Designing a nanobody against a Thermithiobacillus ComFB family protein

The target was a late competence development ComFB family protein from Thermithiobacillus.

Target sequence: MEFENVHNYFEHLVFNQVRKQLQDVSQDFCEDVACVALNSLPPRYVRQSVDLLFYMSIEESKEMEGRVEAAVTQAIEYVSTRMRDREGI

Starting nanobody, numbered sequentially along the chain: QVQLVESGGGLVQAGGSLRLSCAASGRTLSKYLIGWFRQAPGKEREFVAAIIWSDGTTYYADSVKGRFTISRDNAKNTVYLQMNSLKPEDTAVYYCAAAEGGYGSIYNSFSWTYWGQGTQVTVSS

All structures and binding effects described here were predicted by computation, and none was measured.

The first step combined E100→T and T113→S in the binder's CDR3, and under this variant interaction with the target was predicted to be disfavoured. E100 had hydrogen-bonded to target H12 and rested against Q48, while T113 lay against the same histidine. Shortening both side chains may have removed that support, but the variant could not be placed reliably on the target. The starting sequence remained the working design.

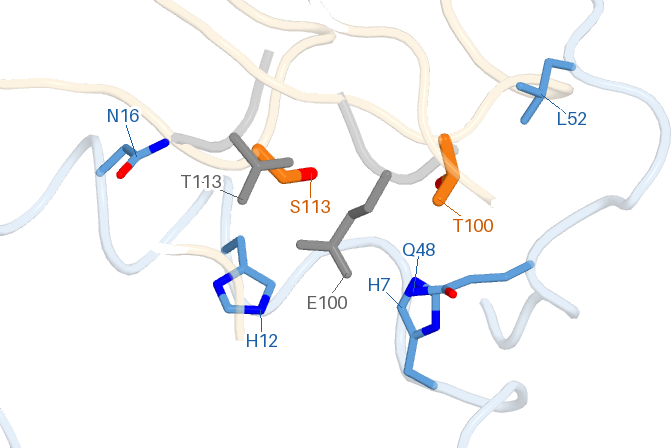
E100→T and T113→S near target H12 and Q48, with old side chains gray, new ones orange and target residues blue. Each close-up shows one of several predicted models, with close polar atoms joined by dashes; the text counts only contacts that most of the models share.

Y32→S in CDR1, with G104→L and S105→I in CDR3, appeared to impair predicted binding. The backbone of G104 had hydrogen-bonded to the backbone of target L52 and M56, whereas Y32 and S105 only grazed the target. No dependable binding geometry emerged, so crowding of that close backbone approach was only one possible cause. The replacements were discarded.

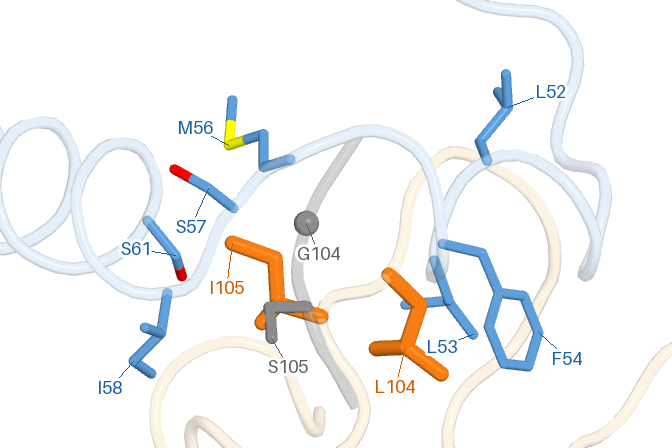
G104→L and S105→I, overlaid on the earlier design's pose beside target L52, L53 and M56.

Where S105→N was made alone, the binder's predicted affinity climbed. Serine had made only glancing contacts. N105 formed a main-chain hydrogen bond with target L53, bonded to the backbone of M56 and packed against S57 and I58. Its longer amide side chain probably reached a partner that the serine hydroxyl could not. Elsewhere, binder T113 gained a backbone bond to target N16, and binder F110 traded target Q17 for M64. N105 entered the working design.

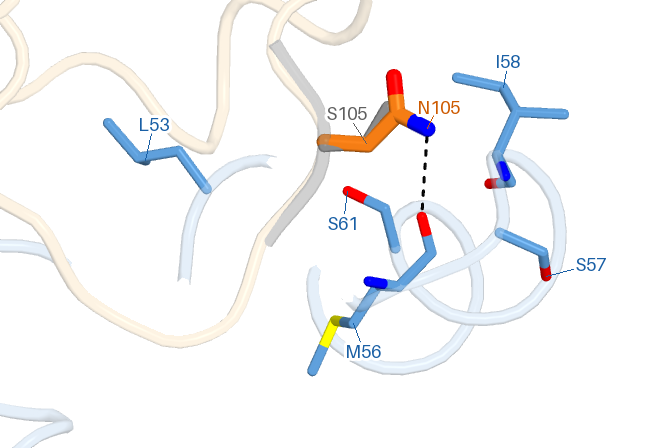
S105→N beside target L53, M56, S57 and I58.

For I106→Y with N108→R, both in CDR3, binding was expected to rise. N108 had hydrogen-bonded to S61 and E65 on a target helix. Arginine formed a salt bridge with E65, although it also lay against the like-charged target K62. Y106 kept the backbone bond and packing with target L53, while contact with target F54 passed to binder Y107. The new charge pair plausibly helped, but this step could not separate the replacements. Both were carried forward.

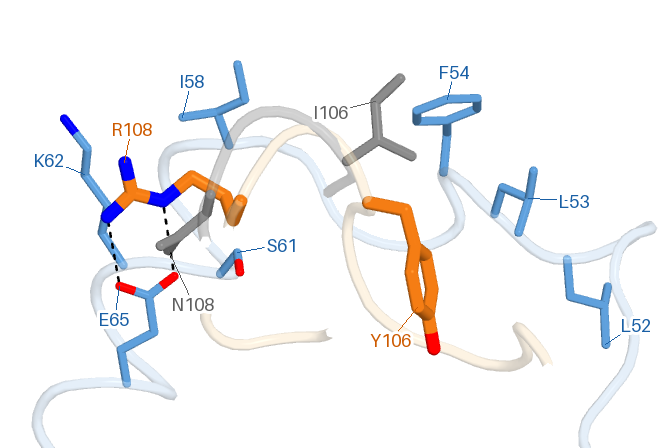
I106→Y and N108→R with target L53, F54, K62 and E65.

Under the CDR3 variant E100→R, G101→Y and S111→E, the modelled interaction was favoured. R100 reached the backbone of target E4, lay against H7 and hydrogen-bonded to Q48. Where G101 had scarcely met the target, tyrosine covered the loop residues Q48, S49, V50 and L53. E111 hydrogen-bonded to target Y9 and S61, which serine had not done. Each larger side chain seemed to occupy unused space, though none could be credited alone. All three joined the working design.

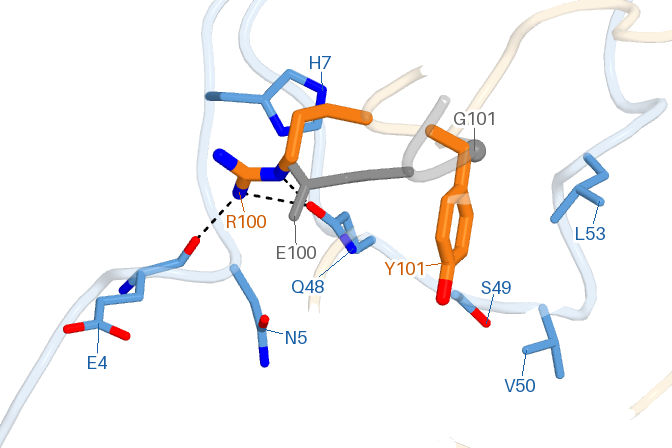
E100→R and G101→Y among target E4, H7, Q48, V50 and L53.

K31→H in CDR1, together with Y101→H and Y106→V, appeared to impair predicted binding severely. H31 still hydrogen-bonded to target N5 and also bonded to E4, and V106 preserved the backbone bond to target L53. The clearest loss was at binder position 101, where the smaller, more polar histidine only brushed the loop that tyrosine had covered. That may have contributed to the decline, and the set was dropped.

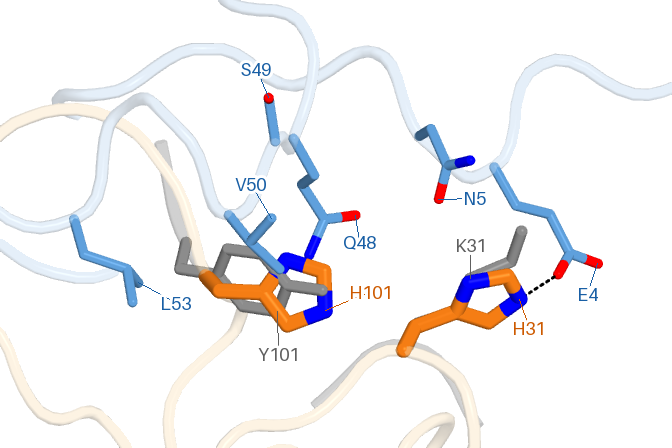
K31→H and Y101→H near target E4, N5, Q48 and V50.

Where R108→Q was made, computed affinity slipped. Glutamine still lay against target I58 and S61, but lost the hydrogen bonds to S61, the packing with K62 and the salt bridge to E65. This single replacement suggested that a long, positive side chain suited the helix better than a neutral amide, in keeping with the earlier move away from asparagine. R108 stayed.

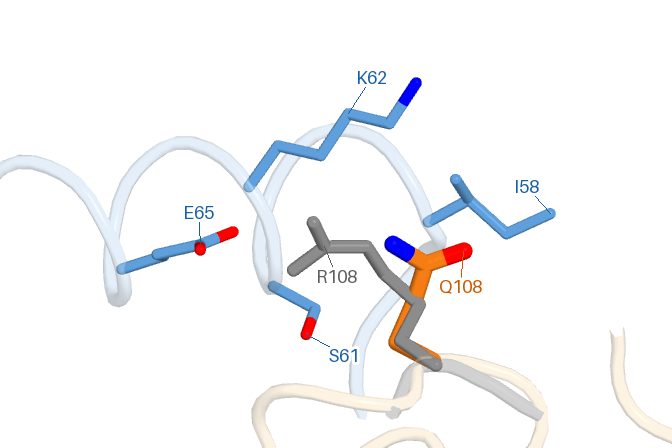
R108→Q beside target I58, S61, K62 and E65.

For Y59→V in CDR2, with R100→P and E111→D, binding was expected to fall sharply. V59 retained target F54 but no longer reached L53. Proline gave up the hydrogen bonds of R100, and D111, one methylene shorter than glutamate, held target S61 but lost Y9. The backbone bond between binder Y106 and target L53 also disappeared. With losses so widespread, no one replacement could be blamed, and none was kept.

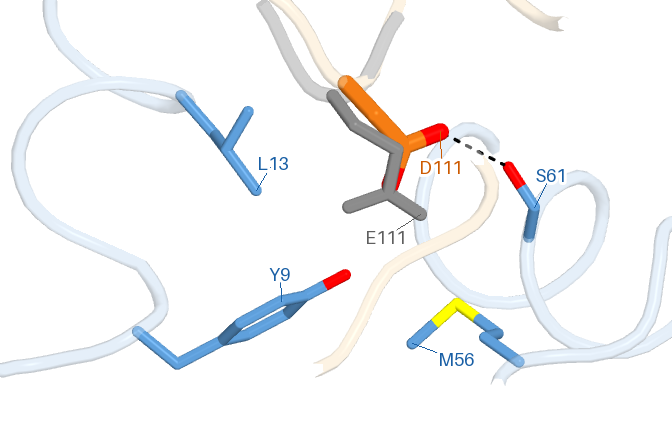
E111→D with target Y9, L13, M56 and S61.

Under the CDR3 variant G102→M and Y114→L, interaction was predicted to be strongly disfavoured. Methionine added packing against target H7, Y9 and V46, while L114 lost tyrosine's faint contact with target H12. Around them, binder L33, R100 and E111 lost their packing with target L53, H7 and Y9, respectively. Making room for methionine may have displaced its neighbours. The working design was unchanged.

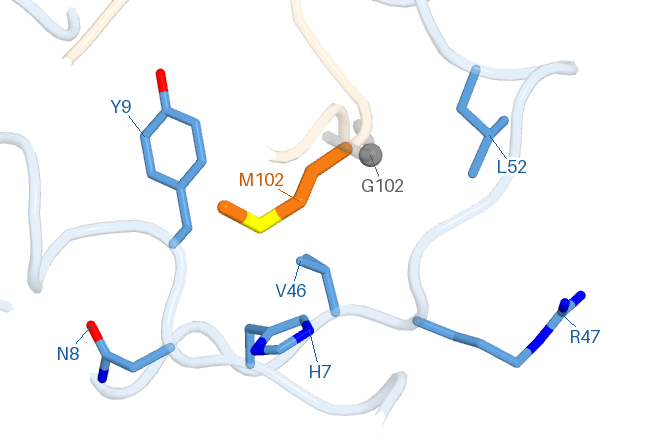
G102→M near target H7, Y9 and V46.

Y106→R on its own appeared to impair modelled binding greatly, and it was rejected. Arginine kept the backbone bond and packing with target L53 and even added F54, although binder Y101 lost touch with L53. These small changes did not readily explain so large an effect. One possibility was the cost of holding a charge against a hydrophobic patch.

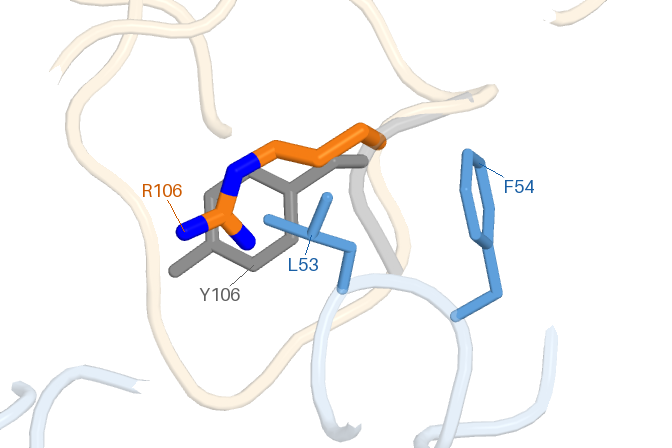
Y106→R beside target L53 and F54.

Where G104→F was made, predicted affinity dropped steeply. In the working design, glycine formed main-chain hydrogen bonds with target Y55 and M56. Phenylalanine lost them and made only weak contacts, while binder Y103 left target L52 and binder Y106 lost its bond to target L53. Together with the earlier leucine variant, this suggested that a bulky side chain here kept the two backbones apart. Glycine was retained.

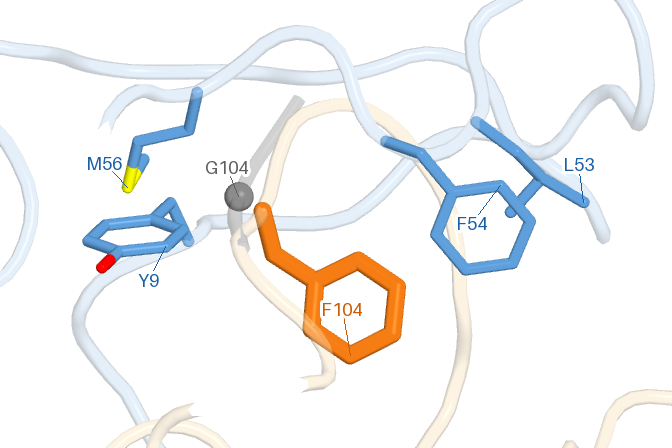
G104→F among target Y9, L53, F54 and M56.

For L33→V in CDR1, binding was expected to hold at about the same level. The shorter valine largely withdrew from target L53, while binder Y101 gained a backbone hydrogen bond to target H7. The leucine contact seemed dispensable, perhaps because other binder residues also surrounded L53. With no clear gain, the working design kept L33.

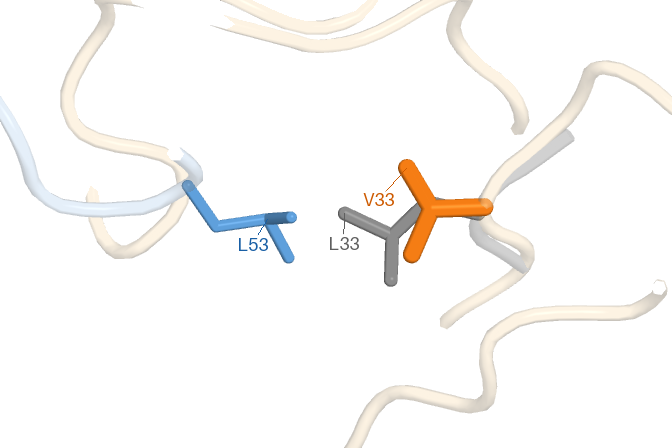
L33→V next to target L53.

Under the Y106→D and E111→R variant, the computed interaction was heavily disfavoured. Aspartate put a charge where tyrosine had lain against target L53, and arginine reversed the charge of the residue that had bonded to target Y9 and S61. Either could have been harmful, but the complex was too uncertain for new contacts to be read. Neither was adopted.

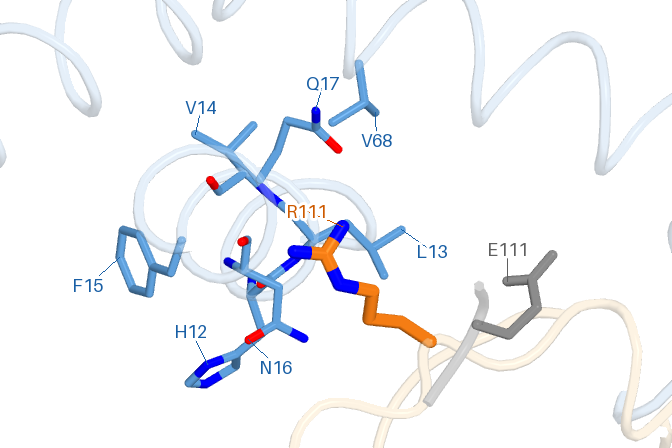
E111→R, overlaid on the earlier design's pose near target H12, L13 and N16.

F110→Y in CDR3 appeared to weaken predicted binding. Phenylalanine had nestled among the target's helical residues L13, M64, E65 and V68. Tyrosine kept L13 and E65 but lost M64 and V68, suggesting that this largely nonpolar site accommodated the added hydroxyl poorly. F110 remained in place.

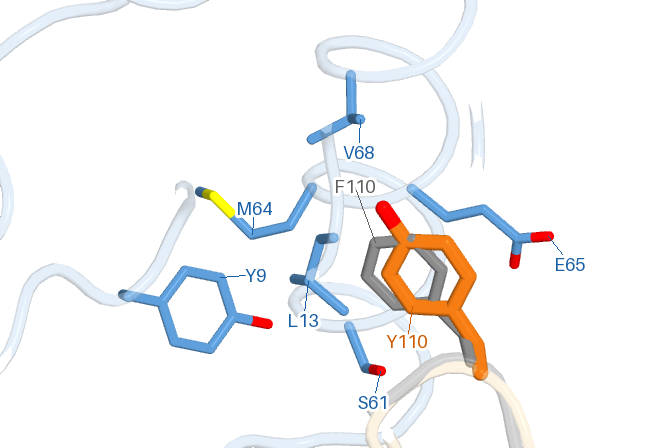
F110→Y among target L13, M64, E65 and V68.

Where R100→I, Y101→Q and N105→Q were made together, modelled affinity fell a long way. I100 still touched target H7 but could not supply arginine's side-chain hydrogen bonds. Q101 bonded to the backbone of target S49 while giving up the hydrophobic V50 and L53. Q105 kept the bond to target M56, but neighbouring G104 lost its bond to target Y55. Both polar and nonpolar losses probably mattered, and the variant was set aside.

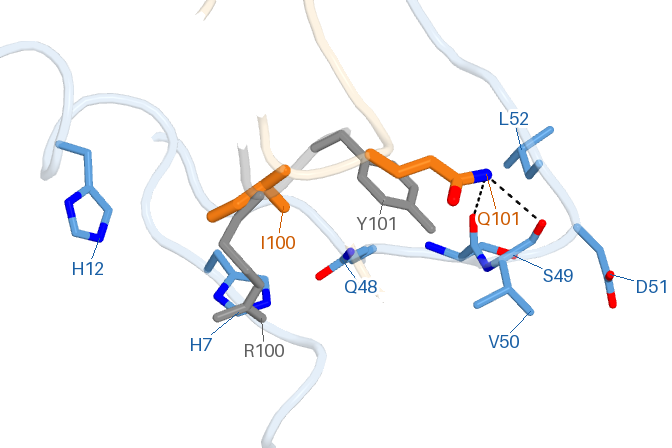
R100→I and Y101→Q near target H7, Q48, S49 and V50.

For Y107→W with E111→N, binding was expected to fall markedly. Y107 had rested on target F54, and E111 had bonded to target Y9 and S61. A bulkier ring or the loss of the carboxylate might have disturbed these contacts, but there was no trustworthy arrangement of the complex from which to judge. The working design stood.

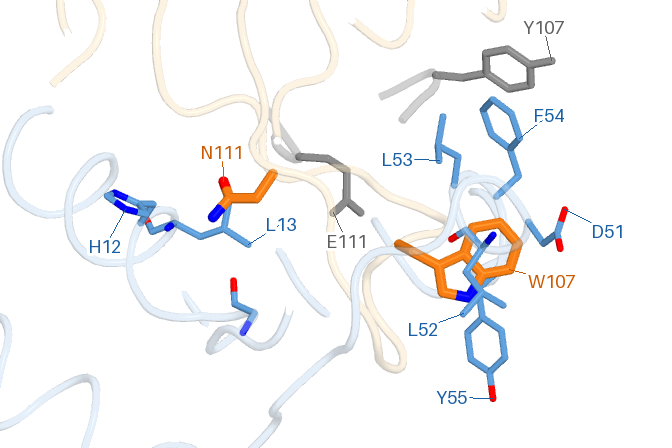
Y107→W and E111→N, overlaid on the earlier design's pose near target Y9, L53 and F54.

Under the Y101→L variant, interaction was predicted to be strongly disfavoured. Leucine preserved packing with target V50 and L53 and made a backbone bond to Q48, but no longer lay across Q48 and S49. Binder E111 also lost its packing with target Y9. This step isolated position 101 and implied that hydrophobicity alone was insufficient. Tyrosine's broad ring seemed to span the loop as leucine, histidine and glutamine had not, and it was kept.

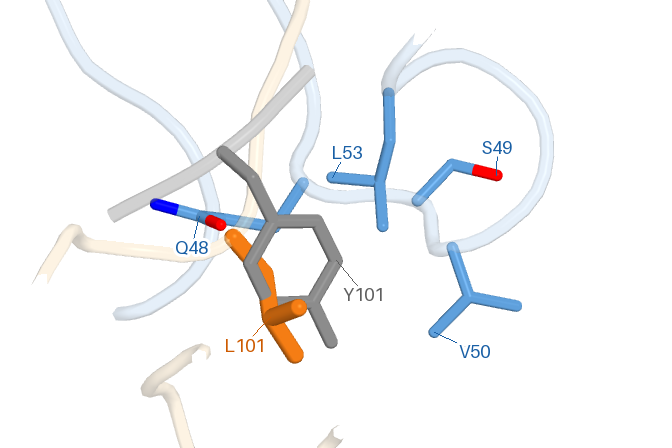
Y101→L beside target Q48, S49, V50 and L53.

T113→H appeared to improve predicted binding. Like threonine, histidine lay against target H12 and made a backbone hydrogen bond to N16, but now binder Y114 also settled against H12. The imidazole ring may have arranged this end of CDR3 more snugly along the helix, although the contacts at position 113 did not themselves explain the gain. H113 entered the working design.

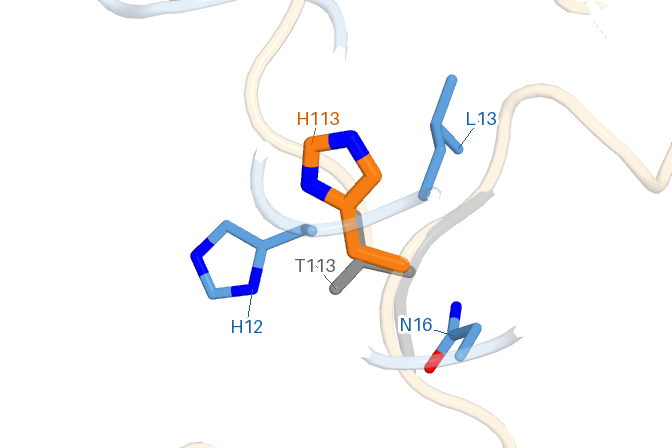
T113→H with target H12, L13 and N16.

Where G102→D, N105→K and Y114→E were made, computed affinity declined steeply. Each introduced a charge: at a glycine close to the target's R47 to L53 loop, at the asparagine bonded to target L53 and M56, and at the ring resting on target H12. The variant had no well-defined placement, so the cause remained unresolved, and it was discarded.

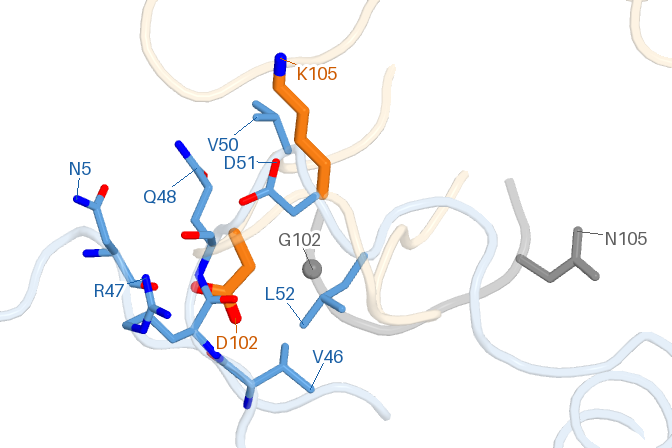
G102→D and N105→K, overlaid on the earlier design's pose near target R47, Q48 and L52.

The best design overall carried E100→R, G101→Y, S105→N, I106→Y, N108→R, S111→E and T113→H, all in CDR3. It was predicted to bind far better than the starting nanobody, and its interface was modelled with confidence.

Final sequence: QVQLVESGGGLVQAGGSLRLSCAASGRTLSKYLIGWFRQAPGKEREFVAAIIWSDGTTYYADSVKGRFTISRDNAKNTVYLQMNSLKPEDTAVYYCAAARYGYGNYYRSFEWHYWGQGTQVTVSS

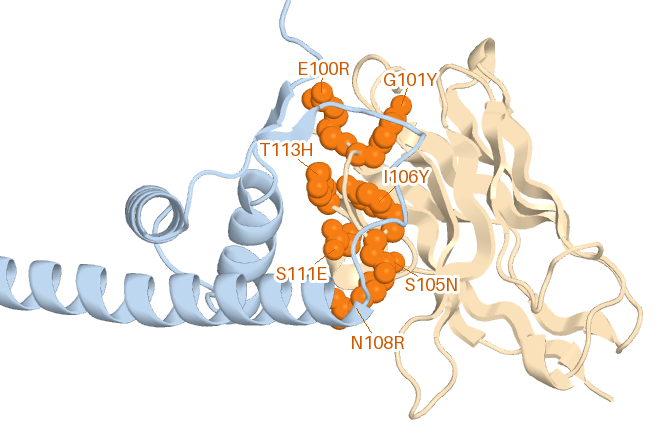
The final complex, with the target pale blue, the binder pale orange and side chains that differ from the start as orange spheres.

The predictions favoured a binder whose CDR3 ran closely along the target loop from L52 to M56, with main-chain hydrogen bonds from binder positions 104 to 106. This stretch did best with glycine at 104, asparagine at 105 and tyrosine at 106. Aromatic side chains supplied much of the surrounding packing. Binder Y101, supported by a single replacement, covered target Q48, S49, V50 and L53, while Y103 met target L52, Y55 and M56, and Y107 met target F54.

Along the target's helices, the predictions favoured arginine at binder position 108 to pair with E65, phenylalanine at 110 against L13, M64 and V68, and histidine at 113 beside H12. Binder R100 and E111 added hydrogen bonds through long polar side chains, although they were only ever changed alongside other residues. Position 33 tolerated a smaller hydrophobic residue.

The clearest things to avoid in the binder, by these predictions, were bulk at 104, a smaller side chain at 101, charge at 106, a neutral amide at 108 and an added hydroxyl at 110. Replacing G102 also fared badly, though only tested in combination. Extra contacts were not enough to improve predicted binding when they came at the expense of the backbone pairing or the packing around it.